The binder covered a patch of a Pseudomonadota esterase made up of a helix near the start of the chain, the loop and strand that follow it, and part of a helix near the far end.

The target sequence was: MPTTHLLYLHGFRSSPQSVKAKKMAAIVRLRHPSVRWWCPQLPPSPREALQAIMDGIAGWPREAGFESLAVVGSSLGGFYATAVAERTGCRAVLLNPAVEPARDLSGYIGEQTAWHNAGEHFFFEPRFVDELRALQAGPLKTPENYLAVIAKGDEVLDWREMTARYAGAQIRLLEGGDHALSDFDLHLPAILDFLDLAP

The starting design, a 74-residue minibinder, was: MIDLDKLTDEELEKLGTEFFRENGFTVTPYIDEDGELMFVLLAPESSPNYDPEYGILDFSAKEFIDLYKFTMNN

The early target helix offered nonpolar A25, A26, I27 and L30 alongside positively charged K22 and R29. The binder met them with two helices, a strand and loops, one of which reached across to target residues S34 through W37. All structures and effects described here were computed predictions, untested by experiment.

Were the binder to take on N49L, the model indicated, binding would weaken. In its binder loop, N49 had hydrogen-bonded to the backbone of target V35 and W37 while resting against R36 and W37. Leucine touched target W38 instead. It is similar in size, but its side chain cannot form hydrogen bonds, which probably explained the loss.

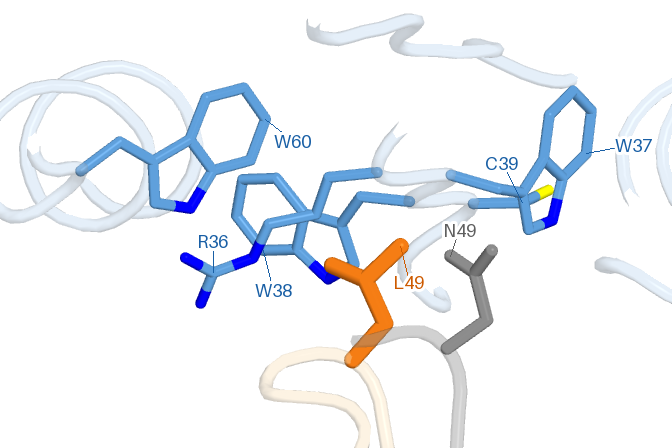
N49L near target R36, W37 and W38, with the old binder laid onto the new pose, the old side chain gray, the new one orange and target residues blue. Each close-up shows one of several predicted models, with close polar atoms joined by dashes; a bond that most other predictions lack is treated as absent in the text.

The predicted verdict on F70D was much worse binding. From the binder's second helix, F70 had lain against target I27, D185, L188 and P189, bridging two helices. With aspartate, the model could not place the binder reliably. A short, charged side chain was presumably a poor match for this largely nonpolar patch, especially beside the target's acidic D185.

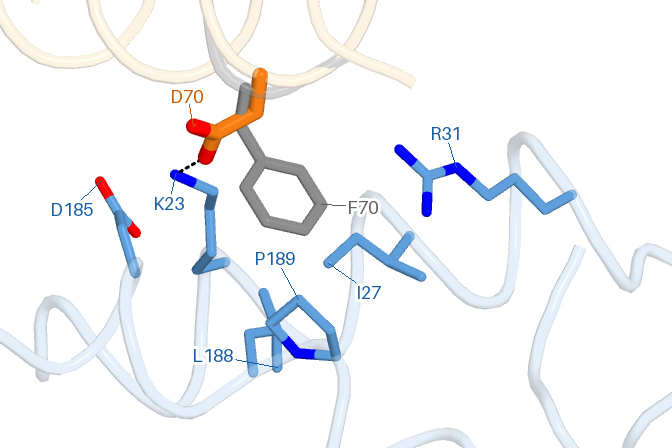
F70D with target I27, D185, L188 and P189.

When P48I was tried, modelled binding rose sharply. The binder's loop proline had touched target S34 and R36, with a backbone hydrogen bond to R36. Isoleucine kept only the packing against R36, while binder F25 gained contact with target A26. These contacts hardly explained so large a gain, though removing proline's ring may have let the loop settle more comfortably. P48I was carried forward.

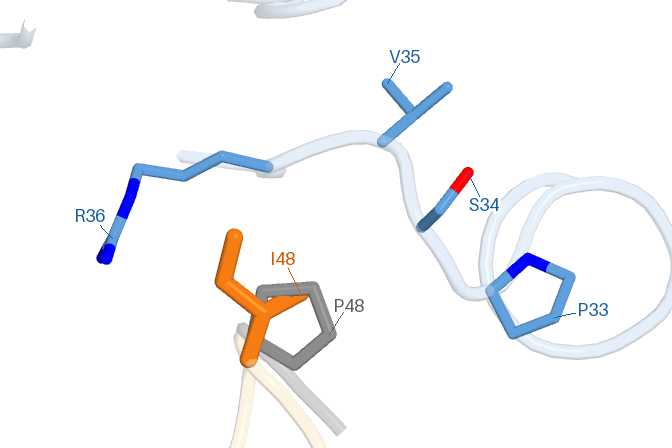
P48I beside target P33, S34, V35 and R36.

All told, the L67W variant was predicted to bind far more weakly than the best design so far. L67, on the binder's second helix, had nestled against target A26, I27 and L30, whereas tryptophan reached only A26. Binder F19 also lost target L30, and backbone hydrogen bonds to target Q17 disappeared. Despite new loop contacts with target P33 and V35, the bulky ring seemed to spoil the fit between helices.

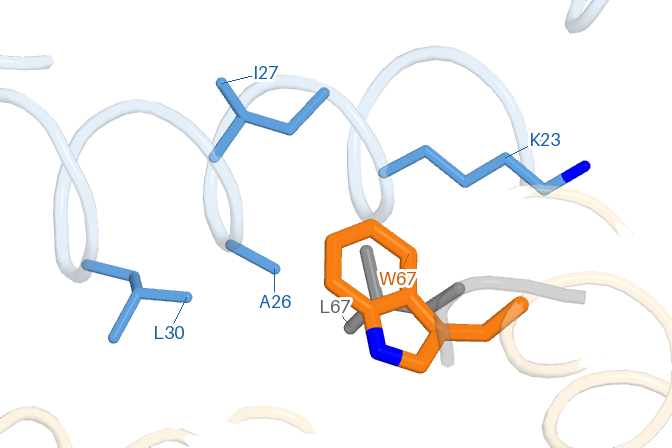
L67W with target K23, A26, I27 and L30.

Giving the binder L67S instead led to a large computed loss of binding. No dependable arrangement of the complex emerged, so serine's contacts were unknown. A small polar group would be unlikely to cover the nonpolar surface that leucine had covered. Together, the two substitutions suggested that this position needed both hydrophobic character and moderate size.

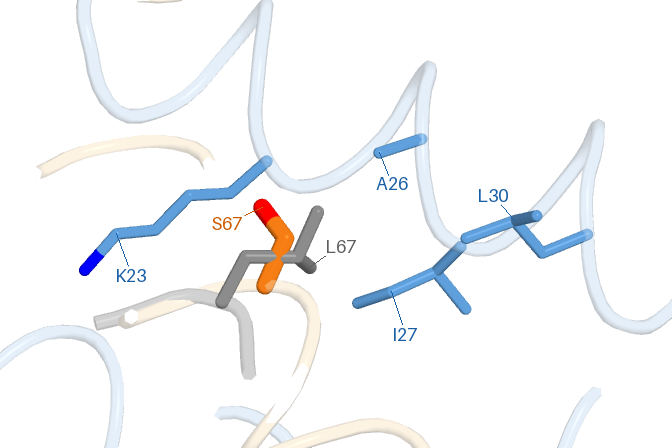
L67S with target K23, A26, I27 and L30.

For E45K, the model's verdict was improved binding. Neither side chain at this binder loop position touched the target consistently. Nearby, however, binder I48 gained a backbone-to-backbone hydrogen bond with target P33 and contact with V35, and binder N49 reached target R29. Binder F25 left target A26, and backbone bonds to target Q17 were lost. The charge reversal may therefore have acted indirectly, by shifting the loop. E45K was kept alongside P48I.

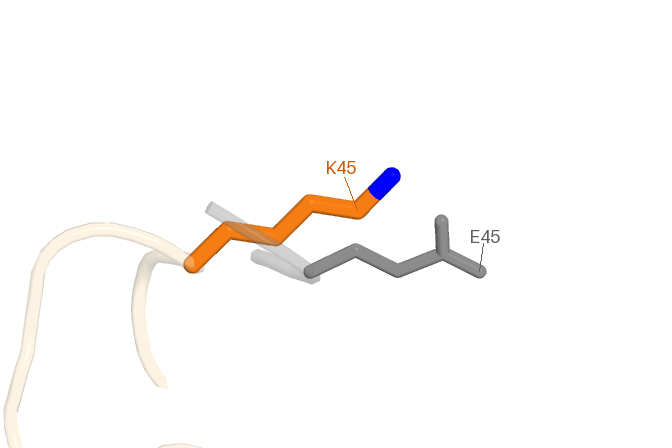
E45K with the old binder laid onto the new pose and no target residue near enough to draw.

With N74H, binding held about steady in the model. The binder's terminal asparagine had made a backbone hydrogen bond to target R31, while histidine leaned on target P189 instead. One peripheral contact apparently offset the other, and the substitution was not kept.

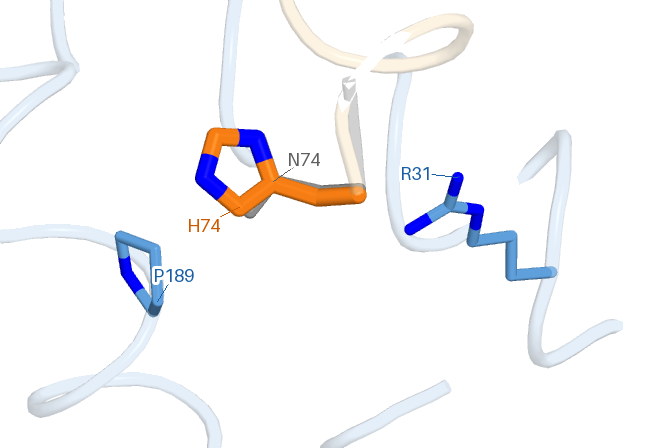
N74H near target R31 and P189.

On balance, the T71I variant was expected to bind more strongly. This residue on the binder's second helix retained its backbone hydrogen bond to target R31 and added packing against L30. Replacing threonine's hydroxyl with hydrocarbon plausibly suited that leucine. Along the same helix, binder L67 traded target L30 for K23, binder E63 gained target V19, and binder F70 lost target L192. T71I joined P48I/E45K in the best design so far.

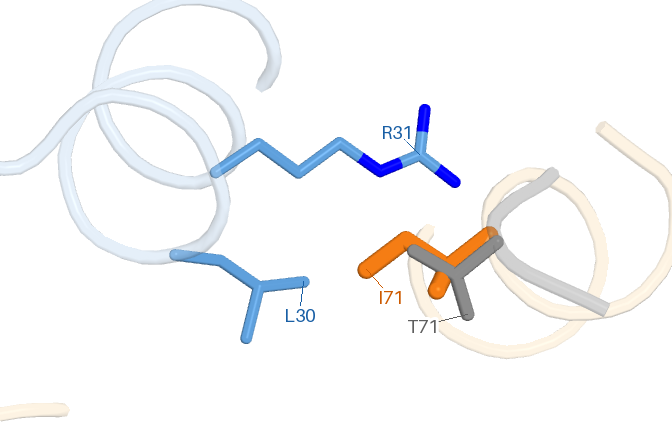
T71I beside target L30 and R31.

Were the binder to carry F59N, the predicted result would be weaker binding. F59, on the binder's third strand, had rested against target K22. Asparagine kept that contact and added a hydrogen bond, but the binder's loop lost contacts with target P33 and R29, amid gains elsewhere. Lysine has a long hydrocarbon stem, and an aromatic ring covering it may have been worth more than a hydrogen bond that water could also supply.

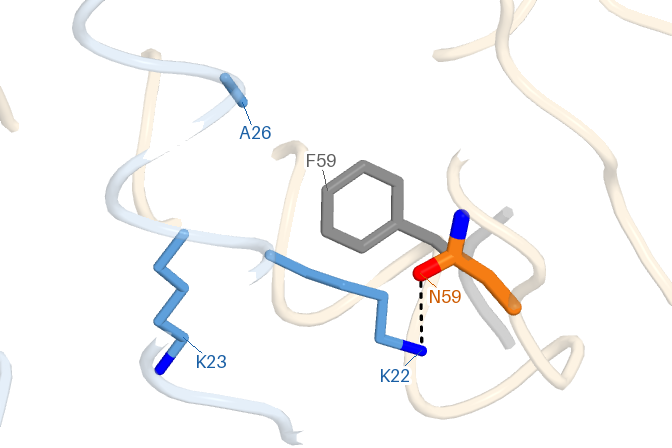
F59N with target K22, K23 and A26.

The computed verdict on P44D was that binding worsened. Proline and aspartate alike only grazed target R29, so the added negative charge found no firm partner. Although some contacts appeared elsewhere, binder S47 and I48 lost target P33, and binder N49 lost target R29. This proline may have helped by shaping its loop.

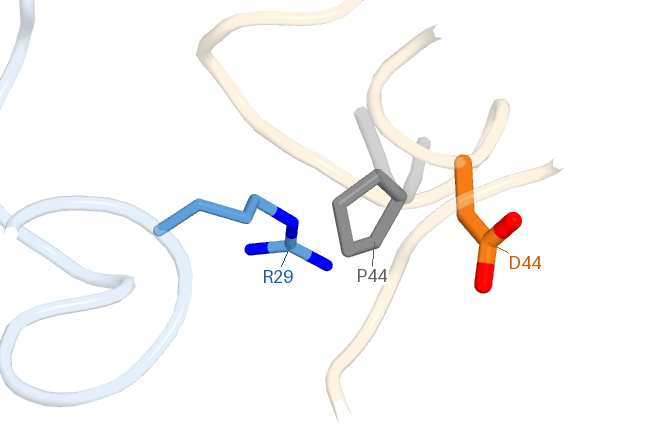
P44D near target R29, with the old binder laid onto the new pose.

L57W was tried, and binding dropped according to the model. From the binder's third strand, leucine had fitted against target A25, A26 and R29. Tryptophan retained only R29, although binder N74 gained a backbone hydrogen bond to target R31. The broad ring probably could not settle onto the two alanines as leucine had.

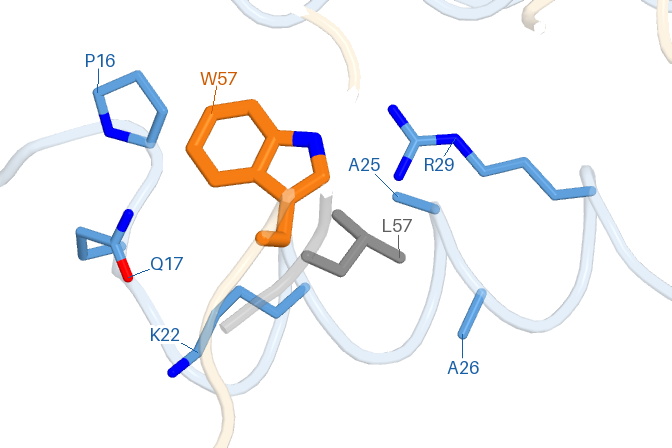
L57W with target A25, A26 and R29.

Overall, the A43F variant was predicted to bind much more weakly. The binder's loop alanine had sat against target R29, and phenylalanine touched both R29 and W37. Yet the loop lost its hold on target P33 as it picked up W38, and binder F25 lost target L30. The extra bulk appeared to displace its neighbours.

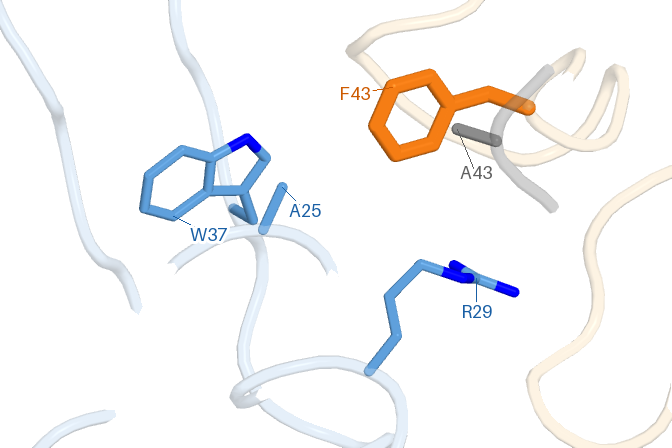
A43F with target A25, R29 and W37, the old binder laid onto the new pose.

Putting A43E into the binder also produced a large loss of modelled binding. Glutamate preserved the contact with target R29 and added a salt bridge, but the loop again let go of target P33, and binder N49 lost target R29. Since both an aromatic and a complementary charge fared badly, alanine's small size was probably what mattered.

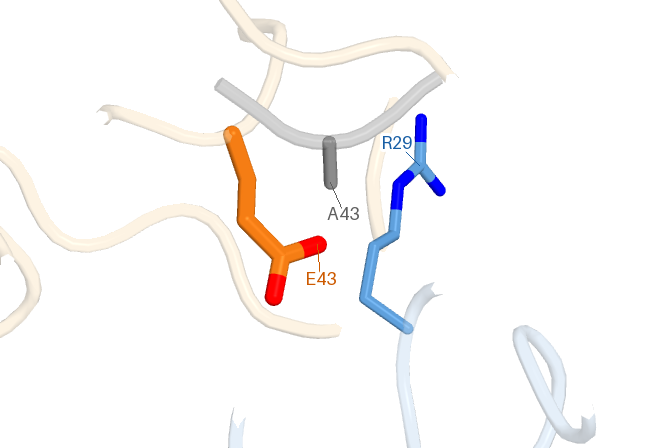
A43E beside target R29.

For L57R, the verdict was far worse predicted binding. The model found no trustworthy placement for the binder, leaving no new contacts to compare with leucine's on target A25, A26 and R29. Arginine would have brought a long, positively charged side chain to a nonpolar spot flanked by target K22 and R29. As with L57W, the result suggested a preference for a compact hydrophobic residue.

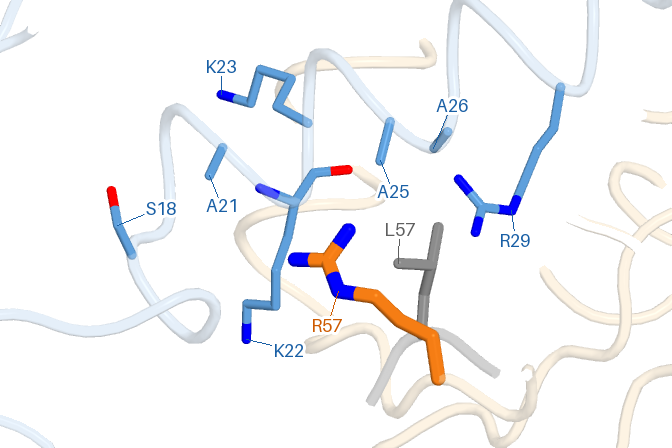
L57R laid onto the earlier design's pose, with target K22, A25, A26 and R29.

On trying the reversal I48P, the model showed a drop in binding. In the best design so far, binder I48 touched target S34, V35 and R36 and made backbone hydrogen bonds with P33 and R36. Proline kept only S34, and binder S47 lost target P33. Proline restricts the backbone and lacks an amide hydrogen, either of which could explain why isoleucine was favored in both comparisons.

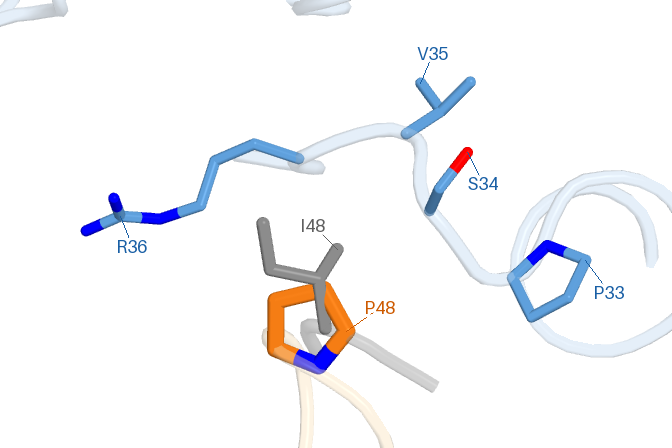
I48P beside target P33, S34, V35 and R36.

All told, the F25V variant bound far more weakly in the prediction. From a binder loop, F25 had spanned target R29 and L30, whereas valine reached only L30. Binder N49 also lost target R29, and binder L67 lost target K23. New contacts elsewhere did not compensate, suggesting that hydrophobicity was insufficient without the ring's reach.

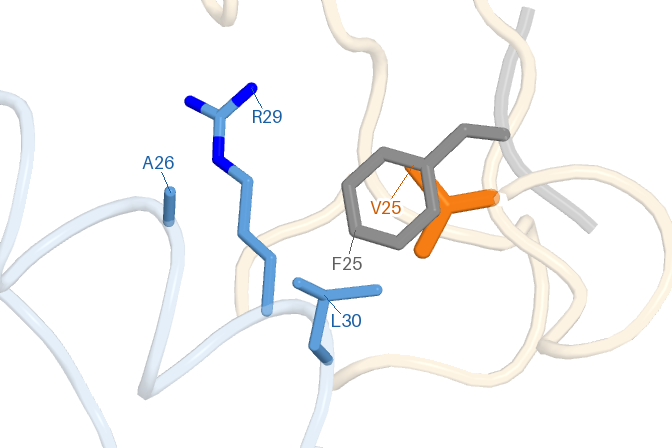
F25V with target A26, R29 and L30.

The best design overall was E45K/P48I/T71I, with a confidently modelled interface and much stronger predicted binding than the starting design.

Its sequence was: MIDLDKLTDEELEKLGTEFFRENGFTVTPYIDEDGELMFVLLAPKSSINYDPEYGILDFSAKEFIDLYKFIMNN

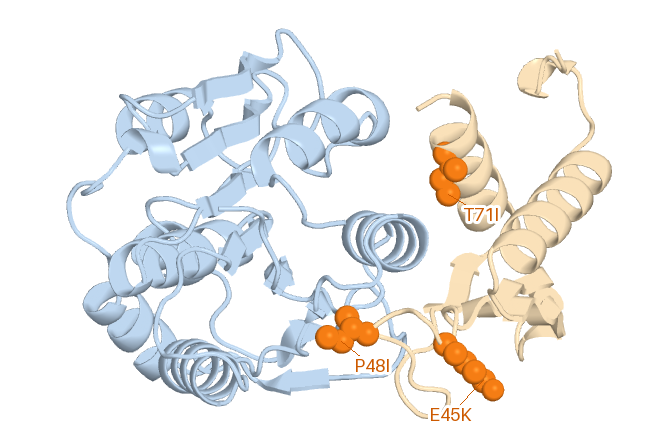
The whole final complex, with the target pale blue, the binder pale orange and the E45K/P48I/T71I side chains as orange spheres.

The predictions favored a binder that covered the target's early helix with well-fitted nonpolar side chains. On the binder, that meant leucines at 57 and 67 around target A26, and isoleucine at 71 against target L30. It also meant phenylalanines at binder position 25 across target R29 and L30, at 59 beside target K22, and at 70 between the two target helices. In the binder loop that reached target P33 through W37, they favored a small alanine at 43, proline at 44, lysine at 45, isoleucine at 48 and a hydrogen-bonding asparagine at 49.

The binder changes they disfavored were extra bulk at 43, 57 or 67, polar or charged replacements at 57, 59, 67 or 70, a shorter side chain at 25, and proline at 48. An added salt bridge or hydrogen bond brought no predicted benefit in designs where the loop also slipped from target P33.